Student: The target is an anti-sigma factor antagonist from Flavobacteriales: MSIEYTKQIENDIAVIKLVGKIIENQDGDGLLDEVDECTANGTNNFILNLKRLDYINSSGLNTFISILTKSRNAGGDTILCGINEKVSKLFLITKLNTLFTIVDNEQDAQNIFSKKLNI

The starting binder is a nanobody: QVQLVESGGGLVQAGGSLRLSCAASGRTFSILTIAWFRQAPGKEREFVAAVNNRGYTYYADSVKGRFTISRDNAKNTVFLQMNSLKPEDTAVYYCAASDFNYYSTSPSRYNYWGQGTQVTVSS

Computed backbone of the complex, before any changes:
Amino acid sequence: MSIEYTKQIENDIAVIKLVGKIIENQDGDGLLDEVDECTANGTNNFILNLKRLDYINSSGLNTFISILTKSRNAGGDTILCGINEKVSKLFLITKLNTLFTIVDNEQDAQNIFSKKLNI
Amino acid sequence: QVQLVESGGGLVQAGGSLRLSCAASGRTFSILTIAWFRQAPGKEREFVAAVNNRGYTYYADSVKGRFTISRDNAKNTVFLQMNSLKPEDTAVYYCAASDFNYYSTSPSRYNYWGQGTQVTVSS
């Protein structure tokens, strides 16, 4: 089974909305291929909206780290928003809160990227 | 723990400039986001600006274009350059820090707070 998400390009930023639970039987290969296609087409900045994400396991976290690495290698970044209490605690335990910039909502993430792009 | 100490406040005439400093000590490697808040007499504490460990910045609308936040990670110090000061900028300015790489205008998102430094802008 694959990770459930939607994707839209907004203001040259890929907005990826994760849905439900990311558990052992769900893989990120399709999502990572989509990210690779975005960067190949010049879209290097990503917003991961976690508002609808209830739970994530270590495999899902590795998928997020891979997205971060791909975006940064392409000269962009990945910003998270909408993190719930369960996922926030998991980020603290794993020290992933040190890697990701996290904001309250998509608009705040858009504003950060807009400043970086001089728009 | 982490301690934050503000400095650089004072009295300045309208149109003038001040530079505030926030020096962090203790377990500073856990500080990922530093922000400035301010509180005028009779008002609630309000967000001014923030910077995270990636150098991303965010400003309240009331200070955009006049204030600049910057960060020297090697010295664990954050600065607030305040230009074109107005009497409405008069407040106690507080440095706040989070052990999350999170920026927010909500004071509840910040774990550590300094004692504040007074800024007074006369007309």

Where do they meet?

Tutor: All structures and effects here are predicted; none comes from measurement. Numbering runs sequentially along each chain. The binder's CDR3 pairs backbone to backbone with target I102 and reaches helix residues S88 and L92. CDR2 lies against target R72, D77, T101 and I112, while CDR1 touches target T98.

Student: What is expected of Y56L relative to the start?

Tutor: Binding is likely impaired, so the start remains the incumbent. In CDR2, Y56 hydrogen-bonds to target D77 and rests against D77, I79, T101 and I112. Leucine yields no reliable pose, perhaps because it lacks both hydroxyl and broad ring.

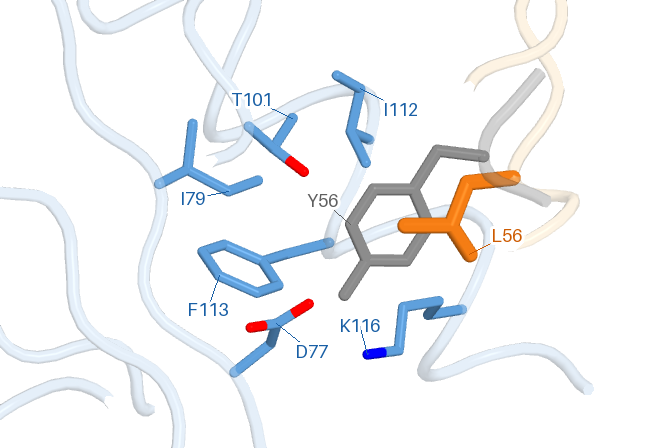
Y56L near target D77, I79, T101 and I112, with the old side chain gray, the new orange and target residues blue. Dashes in these pictures mark polar contacts in a single prediction; a bond that most other predictions lack is treated as absent in the text.

Student: Does F100L with N101D bind more tightly than the incumbent?

Tutor: No, predicted binding is far weaker, and the pose is uncertain. In CDR3, F100 nestles among target S88, L92, N97 and I102, while binder N101 hydrogen-bonds to the backbones of target F100 and I102. Leucine may fit poorly, and aspartate's side chain cannot donate a hydrogen bond; either could hurt.

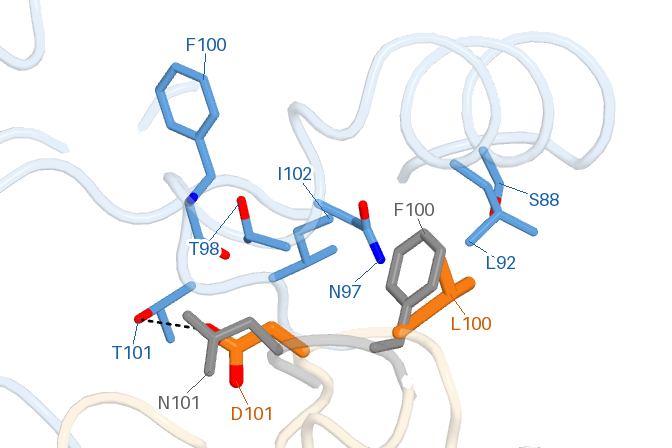
F100L and N101D beside target L92, N97, F100 and I102.

Student: How would R54N with S104N change engagement?

Tutor: It greatly weakens predicted engagement, leaving no dependable pose. CDR2's R54 forms a salt bridge with target D77, despite lying against positive R72, and CDR3's S104 hydrogen-bonds to target D104. Losing the charge pair is plausibly costly, though the two mutations aren't separated.

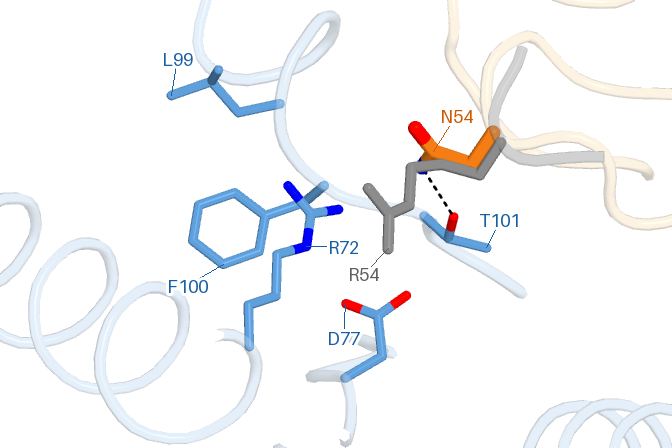
R54N with target R72 and D77.

Student: Does F100L with S104I disrupt association?

Tutor: Yes, modelled association suffers, and the binder's placement is unclear. Leucine replaces the ring against target L92 and I102, while isoleucine has no hydroxyl to offer target D104. Both losses may contribute.

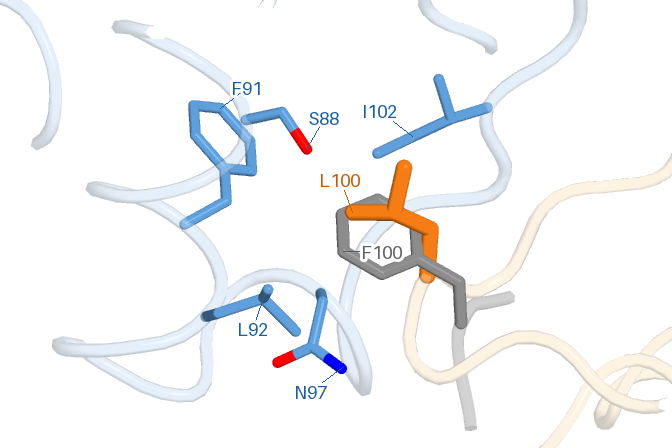
F100L among target S88, F91, L92, N97 and I102.

Student: Any binding penalty from T105S?

Tutor: None; it's a predicted bonus, and this design becomes the incumbent. CDR3's T105 has no steady target contact, and serine, one methyl smaller, only grazes target D104. The contacts don't explain the gain.

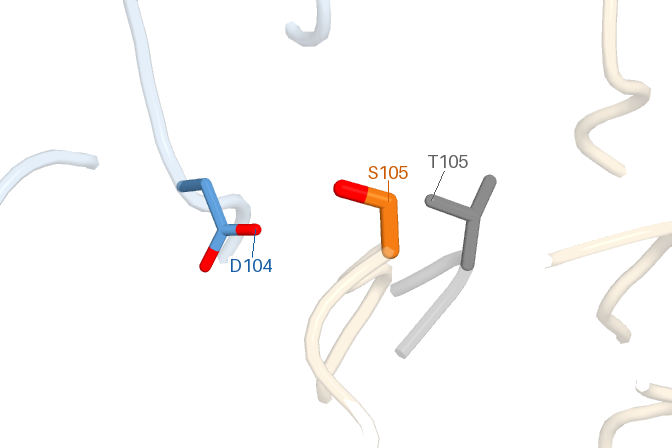
T105S next to target D104.

Student: Could you tell me how binding shifts, if at all, with F100S and Y102I?

Tutor: It shifts far downward in the prediction, with no trustworthy pose. Both CDR3 rings touch target I102, and the incumbent's Y102 also meets target I83 and hydrogen-bonds to S88. Removing both probably strips away much of the nonpolar packing.

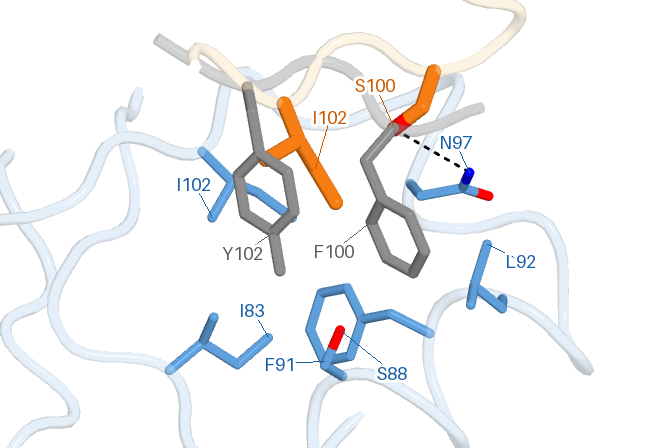
F100S and Y102I near target I83, S88, L92 and I102.

Student: What is the expected outcome of D99Y?

Tutor: Binding is likely worse than the incumbent's. CDR3's D99 makes a backbone hydrogen bond with target N97. Tyrosine could in principle keep that bond, yet gives no convincing pose, so this contact alone doesn't account for the loss.

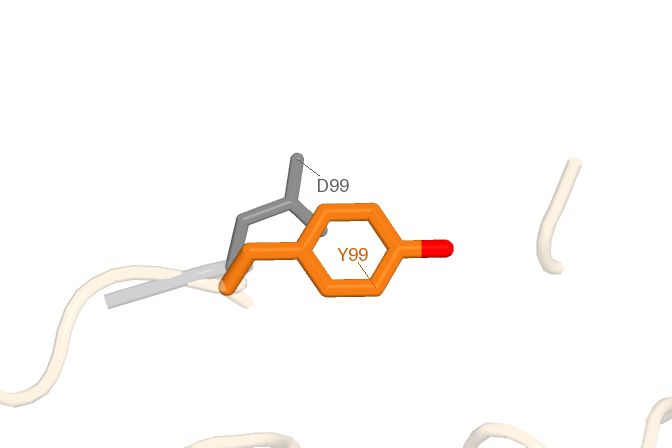
D99Y laid onto the earlier design's pose, with no target residue close enough to draw.

Student: Is binding tighter with Y56V and Y102V?

Tutor: No, it is computed to be much weaker, with the pose unresolved. Short, nonpolar valines cannot reproduce the tyrosines' side-chain hydrogen bonding to target D77 and S88, and probably cover less of I112 and I102.

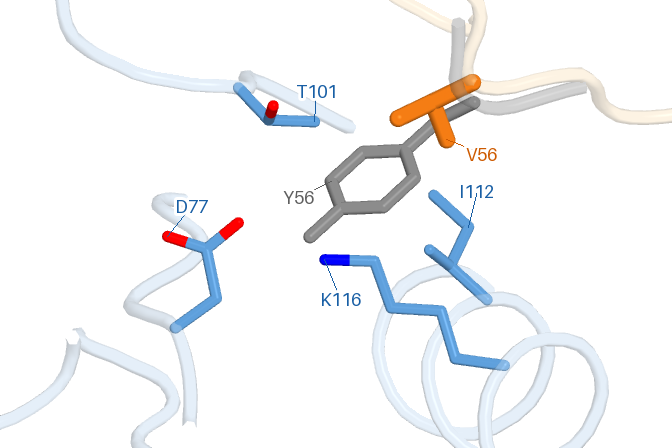
Y56V beside target D77, T101 and I112.

Student: What would Y58K with F100M do to engagement?

Tutor: It greatly strengthens predicted engagement, and both mutations carry forward. In CDR2, Y58 touches and hydrogen-bonds to target D108; lysine makes a salt bridge there instead. Flexible methionine keeps the packing against target S88, L92 and N97, though not I102. The new charge pair may drive the gain, but neither mutation appears alone.

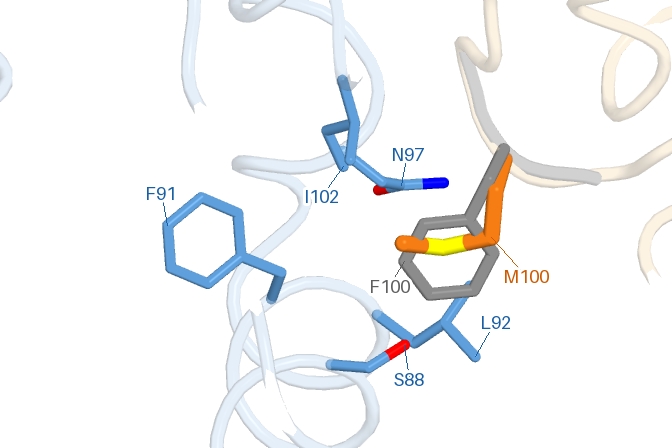
F100M among target S88, F91, L92, N97 and I102.

Student: Do T57S and N101Y disrupt association?

Tutor: Yes, severely in the prediction, and no clear pose emerges. CDR2's T57 has a backbone hydrogen bond with target K115, which serine could retain. Binder N101 sits close against the backbone of target F100 and I102, where a bulky tyrosine may not fit.

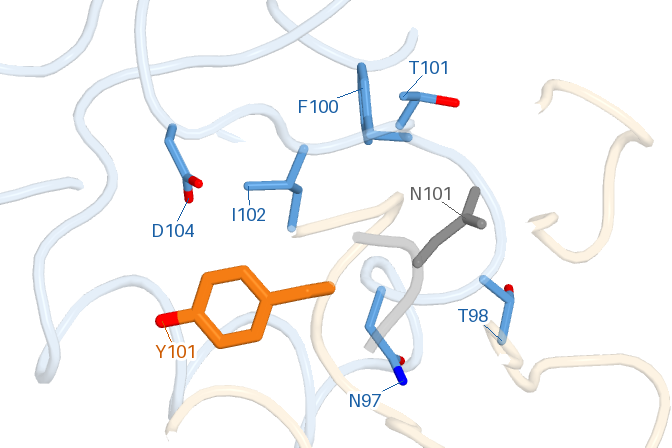
N101Y laid onto the earlier design's pose, near target N97, T98, F100 and I102.

Student: Is there any penalty for R54P with R109K?

Tutor: Yes, a large predicted one, with the pose in doubt. Binder R54 and CDR3's R109 form salt bridges with target D77 and D104, respectively. Proline removes a charge and may distort CDR2; lysine stays positive but has less reach.

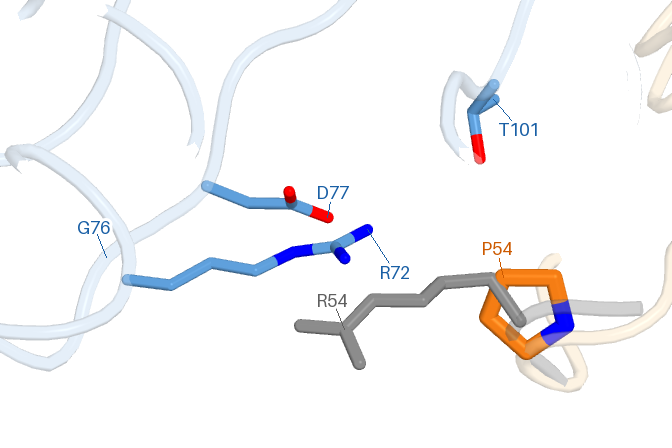
R54P with target R72, G76, D77 and T101.

Student: Can you say whether binding shifts with L32N and K58N?

Tutor: Expected binding drops sharply. CDR1's L32 contacts target N97 and T98, whereas asparagine keeps only T98. Binder N58 merely brushes target K115, losing the salt bridge to D108, and binder Y103 leaves D108 too. New hydrogen bonds to the target's N97 and T98 backbone apparently don't compensate.

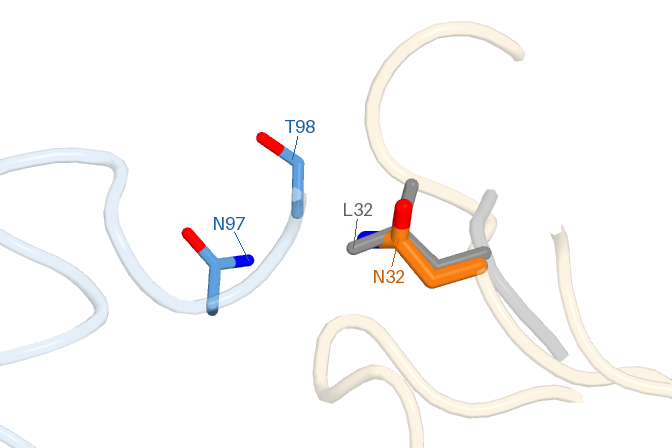
L32N beside target N97 and T98.

Student: How should L32G with S105D compare with the incumbent?

Tutor: Binding is likely improved, and both mutations are kept. Glycine gives up most contact with target N97 and T98, and aspartate puts a negative charge near target D104, so neither looks helpful locally. However, binder S30 gains a backbone hydrogen bond to target N97, while binder D99 and M100 pick up target L92 and F91, respectively. The loops may be settling differently.

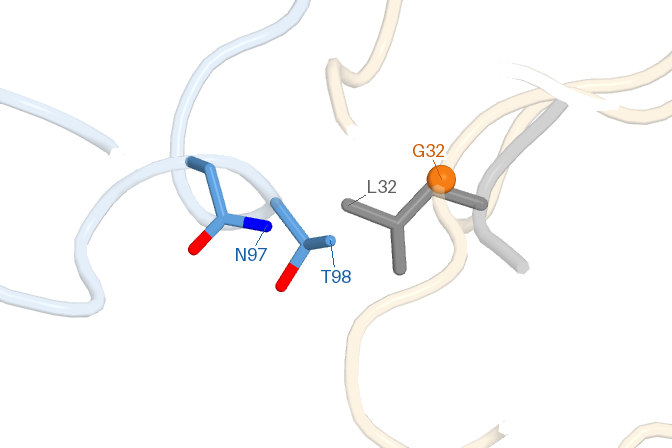
L32G beside target N97 and T98.

Student: Does the design with G32A and Y56D bind more tightly?

Tutor: No, modelled binding is far weaker. Alanine restores packing against target T98. Aspartate keeps target I112 and gains a salt bridge with K116, but loses T101 and the hydrogen bond to D77, which may repel it. Binder S30 and N52 also lose hydrogen bonds, although N53 gains one.

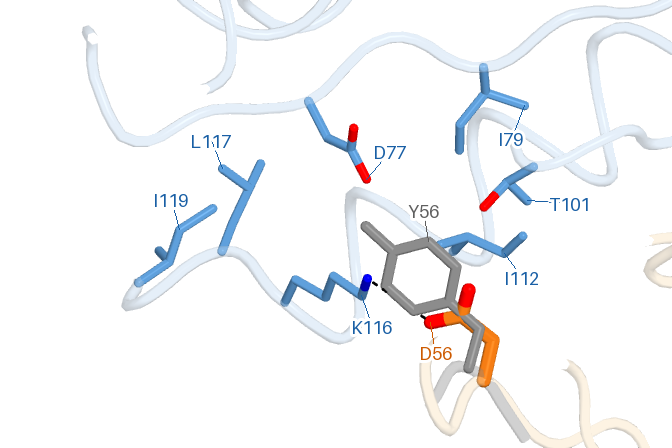
Y56D near target D77, T101, I112 and K116.

Student: How would M100F with N101S alter engagement?

Tutor: Predicted engagement is about the same, so the incumbent stays. Phenylalanine keeps target S88, N97 and I102 but loses methionine's contacts with F91 and L92. Serine preserves the backbone pairing with target N97 and I102 and adds a hydrogen bond to the T98 backbone, possibly offsetting that loss.

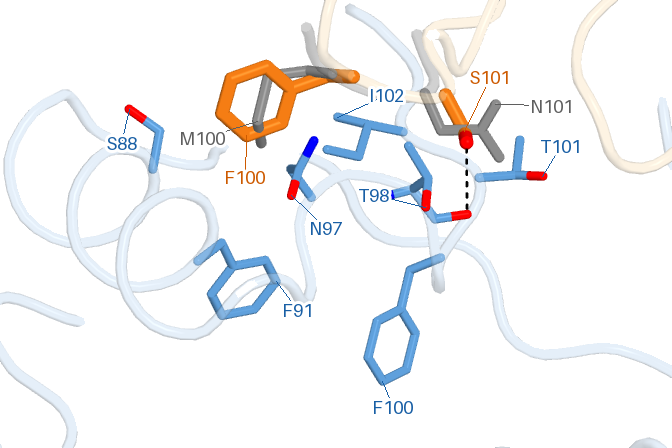
M100F and N101S among target S88, F91, N97, T98 and I102.

Student: Is association disrupted by T57M with S104Y?

Tutor: Yes, computed association falls steeply. Binder position 57 has no steady contact before or after. Tyrosine keeps serine's hydrogen bond to target D104 and adds packing, but binder K58 loses its salt bridge with target D108, and binder Y103 no longer rests there. The added bulk may shift the interface.

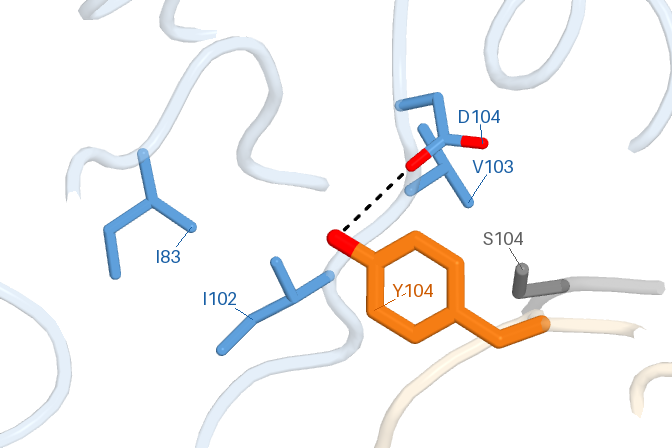
S104Y near target I83, I102, V103 and D104.

Student: Which design is best overall?

Tutor: The one carrying L32G, Y58K, F100M and T105D, the last reached through serine. It has a confident modelled interface and is predicted to bind far better than the start: QVQLVESGGGLVQAGGSLRLSCAASGRTFSIGTIAWFRQAPGKEREFVAAVNNRGYTKYADSVKGRFTISRDNAKNTVFLQMNSLKPEDTAVYYCAASDMNYYSDSPSRYNYWGQGTQVTVSS

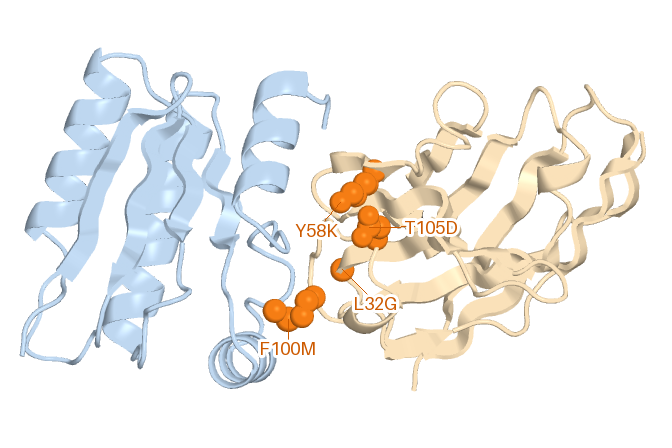
The final complex, with the target pale blue, the binder pale orange and side chains that differ from the start as orange spheres.

Student: So what does this target want from a binder?

Tutor: The predictions favor a CDR3 whose residues 101 and 103 pair with the backbone of target I102. They favor methionine or phenylalanine at binder 100 against the target helix, compact asparagine or serine at 101, aspartate at 99 and tyrosine at 102.

Around that core, they favor partners for the target's acids: binder R54 and Y56 for D77, K58 for D108, and S104 and R109 for D104. Glycine at binder 32 with aspartate at 105 also scores well, for less clear reasons.

Most mutations come in pairs, so individual preferences are tentative. Still, the predictions argue against replacing binder Y56, removing the salt bridges, putting leucine or serine at 100, or adding bulk at 101 and 104.